The target is a putative restriction endonuclease domain-containing protein from Anaerolineae, and the binder is a 65-residue minibinder.

Target sequence: MVARERLTTEEFDHIASLPENREKRLEFIGREIVEVVSNNYASEITMKLATYLGMYLLTHPAGHMTGPDGGYIVSGERYMPDIAIVSSARQPESSHDAWNPNAPDLAVEVLSPTDEPSNLRIKIVNYLRAGTTVWVVDPNKQQVETYIPDMAPQTLTVVDTLTGGALLPDFELAVKDIFPANHPPSE

Starting binder sequence: MSRREELRKEIKEIEPELSDEELEGVLDDLEVVKDIFSAEEIIKFFESGNGDALLDVARRLKKNQ

In silico complex, binder last:
């Protein structure tokens, strides 16, 4: 076996389409195949934030939202953000693609202990290159890092408010409200 | 060894085809992201073949400053 050779996108798409991989959630990051793994706590936080975003979108129809199963082509790579929003301006109708060719306008990544830190850093850079705003939610630190294309990133803590900027006008969410009330102590 | 000296050494090893002038230009552009990405992270970008993506982002950030 040739260890960890960098793949082309065509090679990834072929491997991901194989019957033995049909039930796996695979990303293409840094020209390597990465299986998506999460945990129950990260999933709970994802769903809480998705609920706030989903409620906003019901009254402010600005785009299409997907969860962790939604796949996107981002700067030639293949990502499955925990939450993503594609604006109605970029994508007037729902996508039926396995890999949405429209990069999201917003990607939310909720960290889990099994995440490889370098993979996250690669995704952030490729999201930004594609014009995607990124929210990185850290459950252990109870923080949100926001990455907006062409701007310096910001770190928000539980005393701060997460805003939607130009993408989600008037969206505001206290960062503390993203995390479950009985969250574990910070370590 | 300074951060810039560490990056120069490591990036030259990864991309030996870069001239000294090109390498200094790369290091200048990467200065913009010094508070965002550590030297270790920048080296990993180049090792994984994502150096160009990082440079594109750094250059856009530099342009908006």

Every structure and every binding effect described here is computed; none of it has been observed in an experiment.

The first round takes S48→Y, on the binder's third helix. In the starting design, S48 sits lightly against the target's R6, G30, R31 and I122. The mutation is predicted to be deleterious, so the working design stays as it is. The model does give Y48 more to do: its backbone hydrogen-bonds to the target's R6 and its side chain rests on I122. Those added contacts don't explain the loss; the cost of fitting a much larger side chain is one possibility.

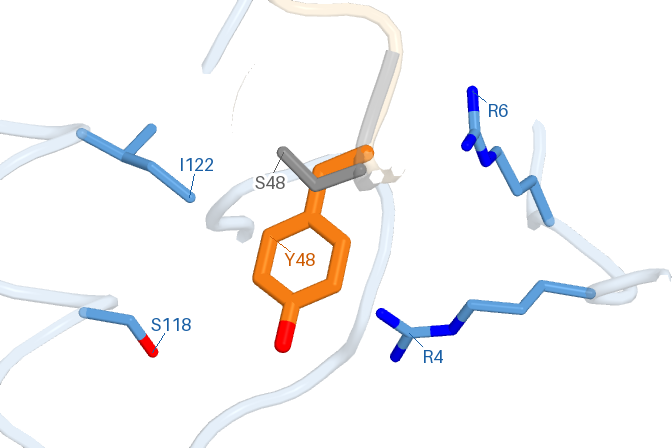
S48→Y on the binder, with the old side chain in gray, the new one in orange and the target's R4, R6, S118 and I122 in blue. In every panel, a dashed line is a polar contact in that particular model; the text counts only contacts that most of the models share.

Next comes V57→Y, on the binder's fourth helix. V57 lies against V125, L128 and R129 on a helix of the target. By the model, this change is neutral, and the working design is kept. Y57 still covers V125 and L128 but no longer R129, and two neighboring binder residues, D56 and R60, also lose contacts with R129. K44 and S48 pick up contacts with the target's S118 and G30, so gains and losses may roughly cancel.

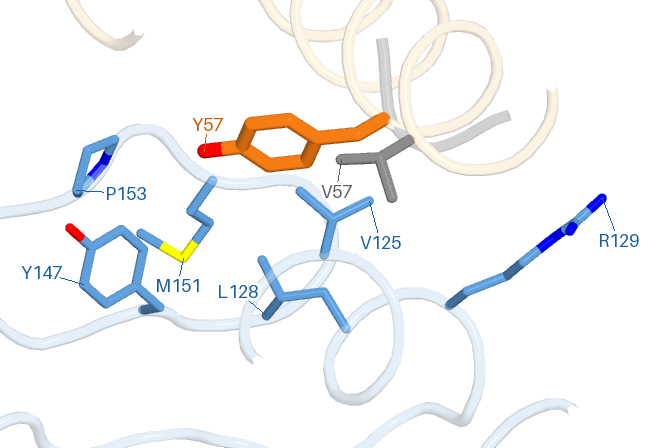
V57→Y on the binder, with the target's V125, L128, R129, Y147, M151 and P153.

The third round stays on the fourth helix with L54→F. L54 only grazes the target's V125. Predicted binding is much weaker with phenylalanine, and the working design is unchanged. The model finds no placement for the variant that can be trusted, so there are no new contacts to read. The larger aromatic ring may simply not fit where leucine does.

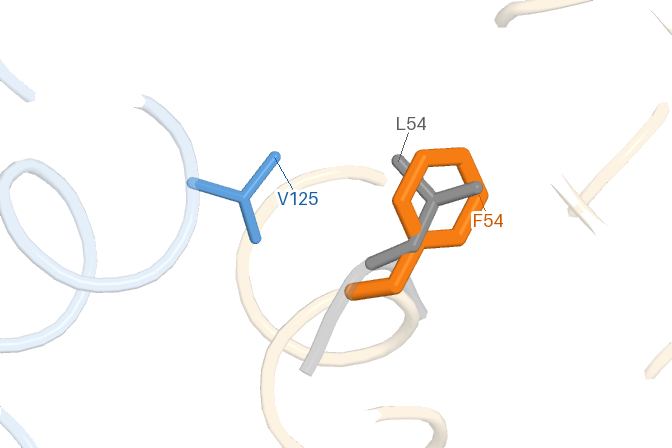
L54→F on the binder, beside the target's V125.

E41→Q swaps an acid for its uncharged look-alike on the third helix. E41 lies against the target's R121 and forms a salt bridge with it. The variant is far less likely to bind, by the model, and is not carried forward. Q41 hardly meets R121, and the backbone hydrogen bond from the binder's I36 to R121 disappears too. New contacts elsewhere, including a hydrogen bond from N50 to the target's E77, don't make up for this. Since the two side chains are nearly the same size, the missing negative charge is the likely cause.

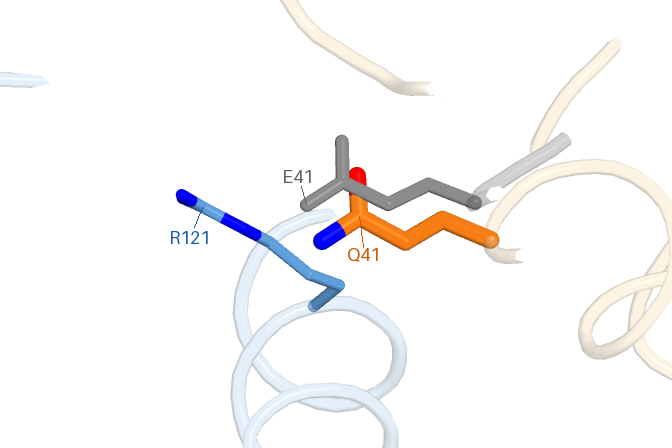
E41→Q on the binder, facing the target's R121.

N50→L is tried at the start of the fourth helix, where N50 lightly touches the target's G30, E77, I122 and N126. It is predicted to be strongly deleterious, and the working design stays put. The model offers no dependable pose for L50, so the contacts can't say why.

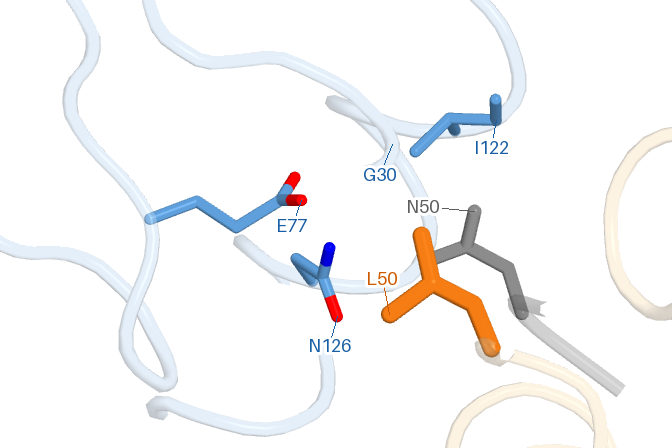
N50→L on the binder, with the target's G30, E77, I122 and N126.

A53→L enlarges a small side chain on the fourth helix that rests against the target's R129. Predicted binding drops sharply, and alanine is retained. Again the variant has no reliable pose. A53 faces the target closely, so a likely reading is that there is little spare room for a bulkier residue.

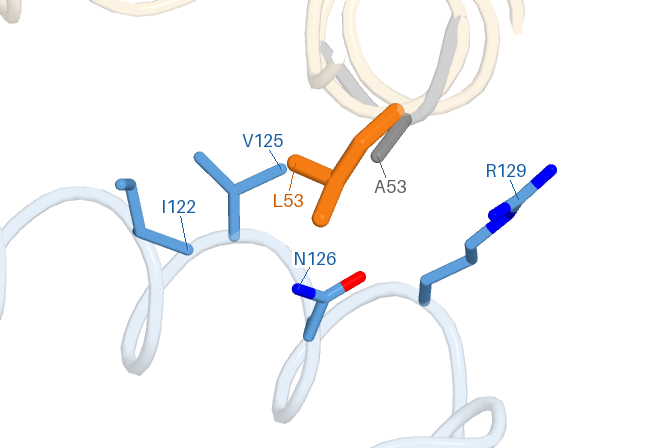
A53→L on the binder, laid onto the earlier design's pose, with the target's I122, V125, N126 and R129.

L61→I keeps the size and the greasiness and changes only the shape, near the end of the fourth helix. L61 touches D150 and M151 in a target loop. Even so, the mutation is predicted to be highly deleterious, and the working design is unaltered. I61 keeps D150 but loses M151. Isoleucine, branched closer to the backbone, probably doesn't reach that methionine as well.

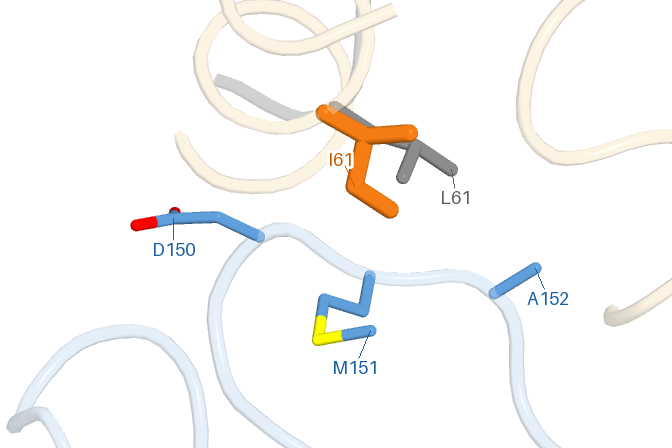
L61→I on the binder, with the target's D150, M151 and A152.

R60→Y removes a positive charge from the same helix. R60's side chain hydrogen-bonds to the backbone of the target's R129 and lies along that residue. By the model, the variant is far less likely to bind, and it is set aside. Y60 moves its contact to D150, while K44, S48 and N50 gain contacts of their own, including hydrogen bonds to S118 and E77. Those gains are not enough. Tyrosine can't offer a positive charge to the acidic D150, which may be part of the problem.

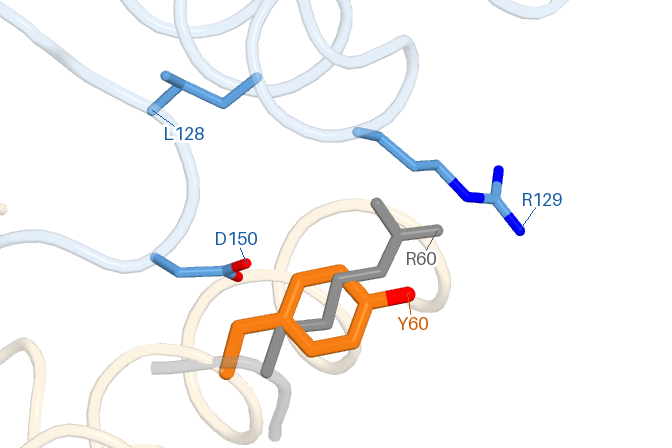
R60→Y on the binder, with the target's L128, R129 and D150.

N50→Q returns to position 50, this time lengthening the side chain while keeping its amide. The old N50 has only light contacts with G30, E77, I122 and N126. The mutation is predicted to be beneficial, and Q50 joins the working design. It now rests firmly on the target's G30 and I122 and hydrogen-bonds to N126. The longer, still polar side chain plausibly reaches what asparagine could only brush.

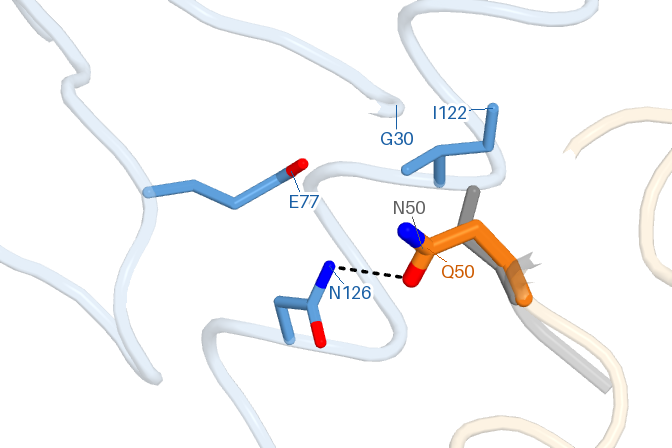
N50→Q on the binder, with the target's G30, E77, I122 and N126.

With Q50 in place, F45→I trades an aromatic ring for a smaller greasy side chain on the third helix. F45 covers the target's R121, I122 and V125. Predicted binding is stronger, and I45 is carried forward. Oddly, I45 itself touches those three residues only lightly. Around it, S48 settles on I122, L54 on V125 and L61 on D150, while Q50 lets go of I122. A smaller residue may let its neighbors sit closer, but the contacts don't prove it.

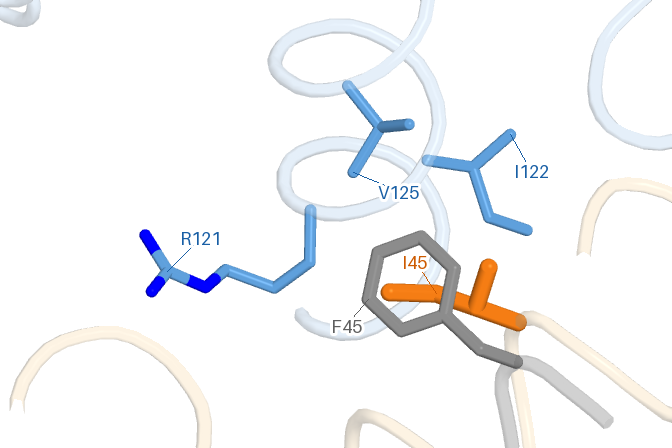
F45→I on the binder, with the target's R121, I122 and V125.

V26→T, on the second helix, concerns a residue with no steady contact with the target. The model calls it neutral, and valine stays. T26 doesn't reach the target either. R60 gains a hydrogen bond to the backbone of the target's L128, with no visible benefit. A small change away from the interface would be expected to matter little.

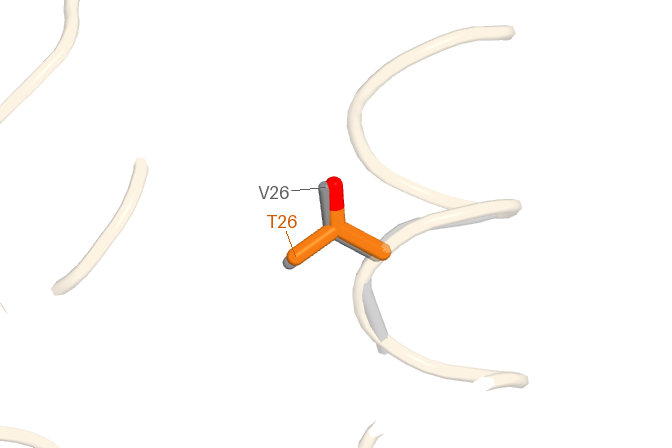
V26→T on the binder, with no target residue close enough to be drawn.

A53→W puts the largest natural side chain where alanine rests on the target's R129. It is predicted to be severely deleterious, and the working design keeps A53. As with leucine, no trustworthy pose emerges, which fits the idea that space here is tight.

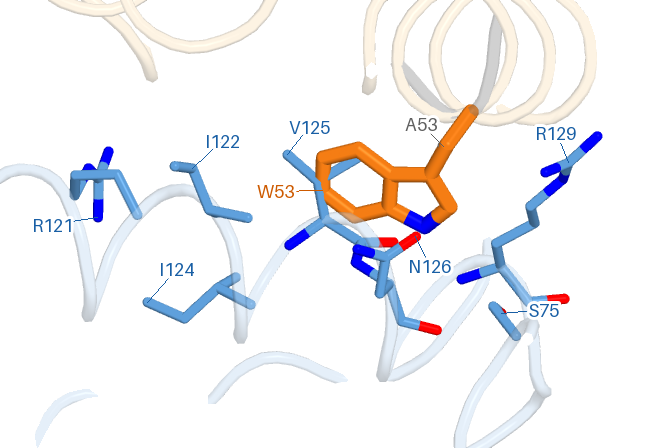
A53→W on the binder, laid onto the earlier design's pose, with the target's S75, R121, I122, I124, V125, N126 and R129.

L54→A goes the other way from the earlier phenylalanine, shrinking a side chain that now lies firmly on V125. Predicted binding is again much weaker, and leucine remains. A54 barely reaches V125. I45 leans harder on I122 and V125, and I36 finds Y147, yet this doesn't compensate. Alanine is probably too small to fill the space leucine occupies.

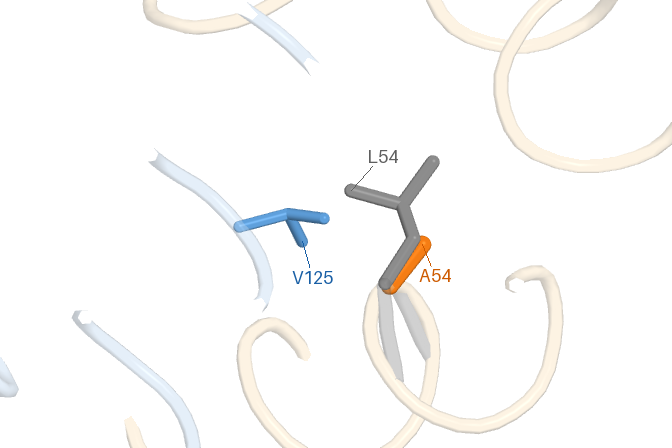
L54→A on the binder, beside the target's V125.

V57→Y comes up a second time, now alongside Q50 and I45. V57 again covers V125, L128 and R129. In this setting the mutation is predicted to be beneficial, and Y57 enters the working design. It touches L128 and P149, and its side chain hydrogen-bonds to the backbone of M151. I45 and Q50 also gain contacts, though R60 loses its bond to the backbone of R129 and L61 loses D150. Tyrosine can be both greasy and polar, which suits this mix of partners. The earlier changes seem to matter, but the rounds don't show which of them does.

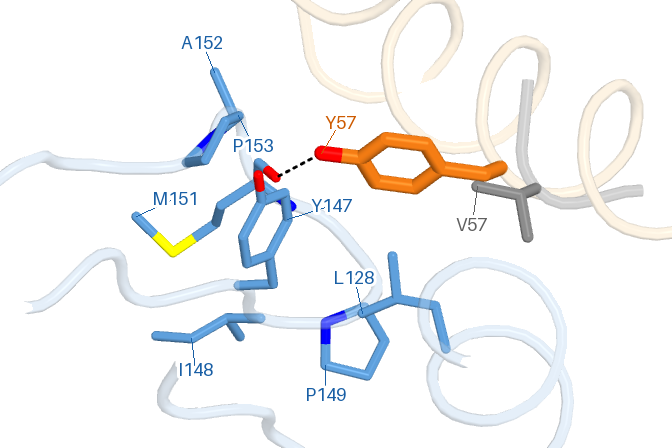
V57→Y on the binder, with the target's L128, Y147, I148, P149, M151, A152 and P153.

D56→E extends an acid on the fourth helix that, by now, only skims the target's R129. The model sees no real difference, and aspartate stays. E56 does reach R129 and forms a salt bridge, as opposite charges should, yet the extra contact brings no predicted gain.

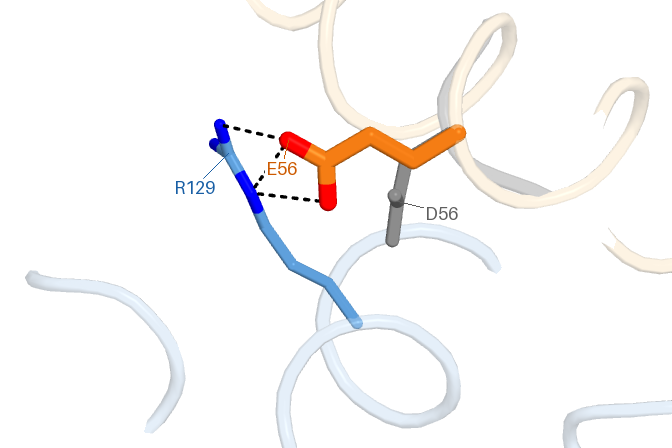
D56→E on the binder, facing the target's R129.

A53→E tests a charged residue where alanine now touches V125, N126 and R129. The variant is less likely to bind, by the model, and alanine holds its place. E53 keeps V125 and R129 but loses N126. A negative charge near R129 could have helped; the added bulk may outweigh it.

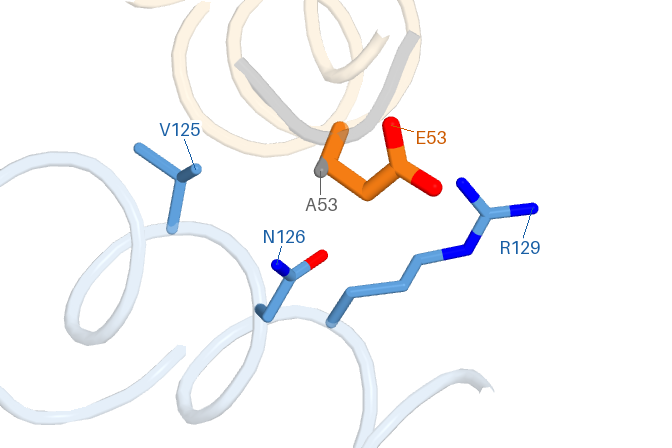
A53→E on the binder, with the target's V125, N126 and R129.

Q50→M swaps the amide for a greasy side chain of similar length. Q50 rests on G30 and I122 and hydrogen-bonds to E77 and N126. The outcome is neutral, and glutamine is kept. M50 touches G30 and E77 without those hydrogen bonds, so they don't seem indispensable; similar length may be what the two share.

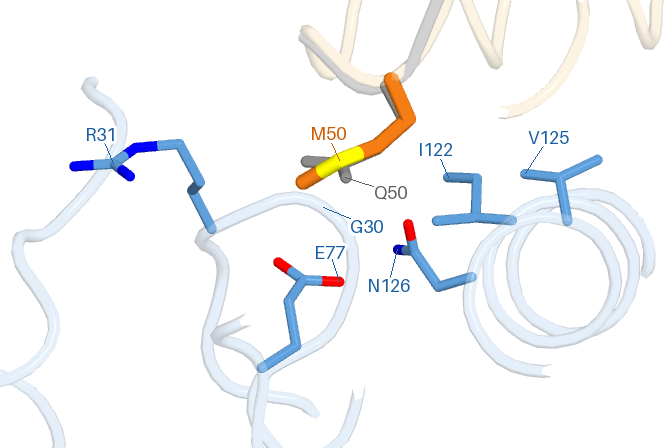
Q50→M on the binder, with the target's G30, R31, E77, I122, V125 and N126.

The best design therefore carries N50→Q, F45→I and V57→Y, and together they give a binder predicted to be far stronger than the start.

Final binder sequence: MSRREELRKEIKEIEPELSDEELEGVLDDLEVVKDIFSAEEIIKIFESGQGDALLDYARRLKKNQ

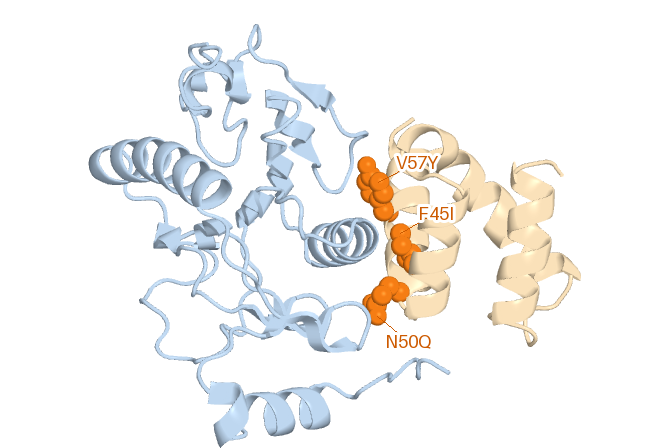
The whole final complex, with the target in pale blue, the binder in pale orange and the side chains that differ from the start as orange spheres.

What does this target want from a binder? The predictions favor an acid at position 41, facing the target's R121, and an arginine at 60, which in the final model pairs with D150 and hydrogen-bonds to the backbone of L128. Leucine suits 54, against V125, where both a larger and a smaller residue fare far worse, and it suits 61, against M151, where even isoleucine is a poor stand-in. Position 53 should stay small: leucine, tryptophan and glutamate are all predicted to hurt.

Position 50 seems to want a long, unbranched side chain, with glutamine favored and methionine about equal, though methionine was tried only in the later design. Isoleucine is preferred to phenylalanine at 45, for reasons the contacts leave open. Tyrosine at 57 pays off only after the changes at 50 and 45, so a mutation that looks neutral once may deserve another try. Tyrosine at 48 is best avoided, at least in the starting design. Finally, more contacts don't guarantee a better prediction: the new salt bridge at 56 brings no gain, and the extra contacts at 48 come with a loss.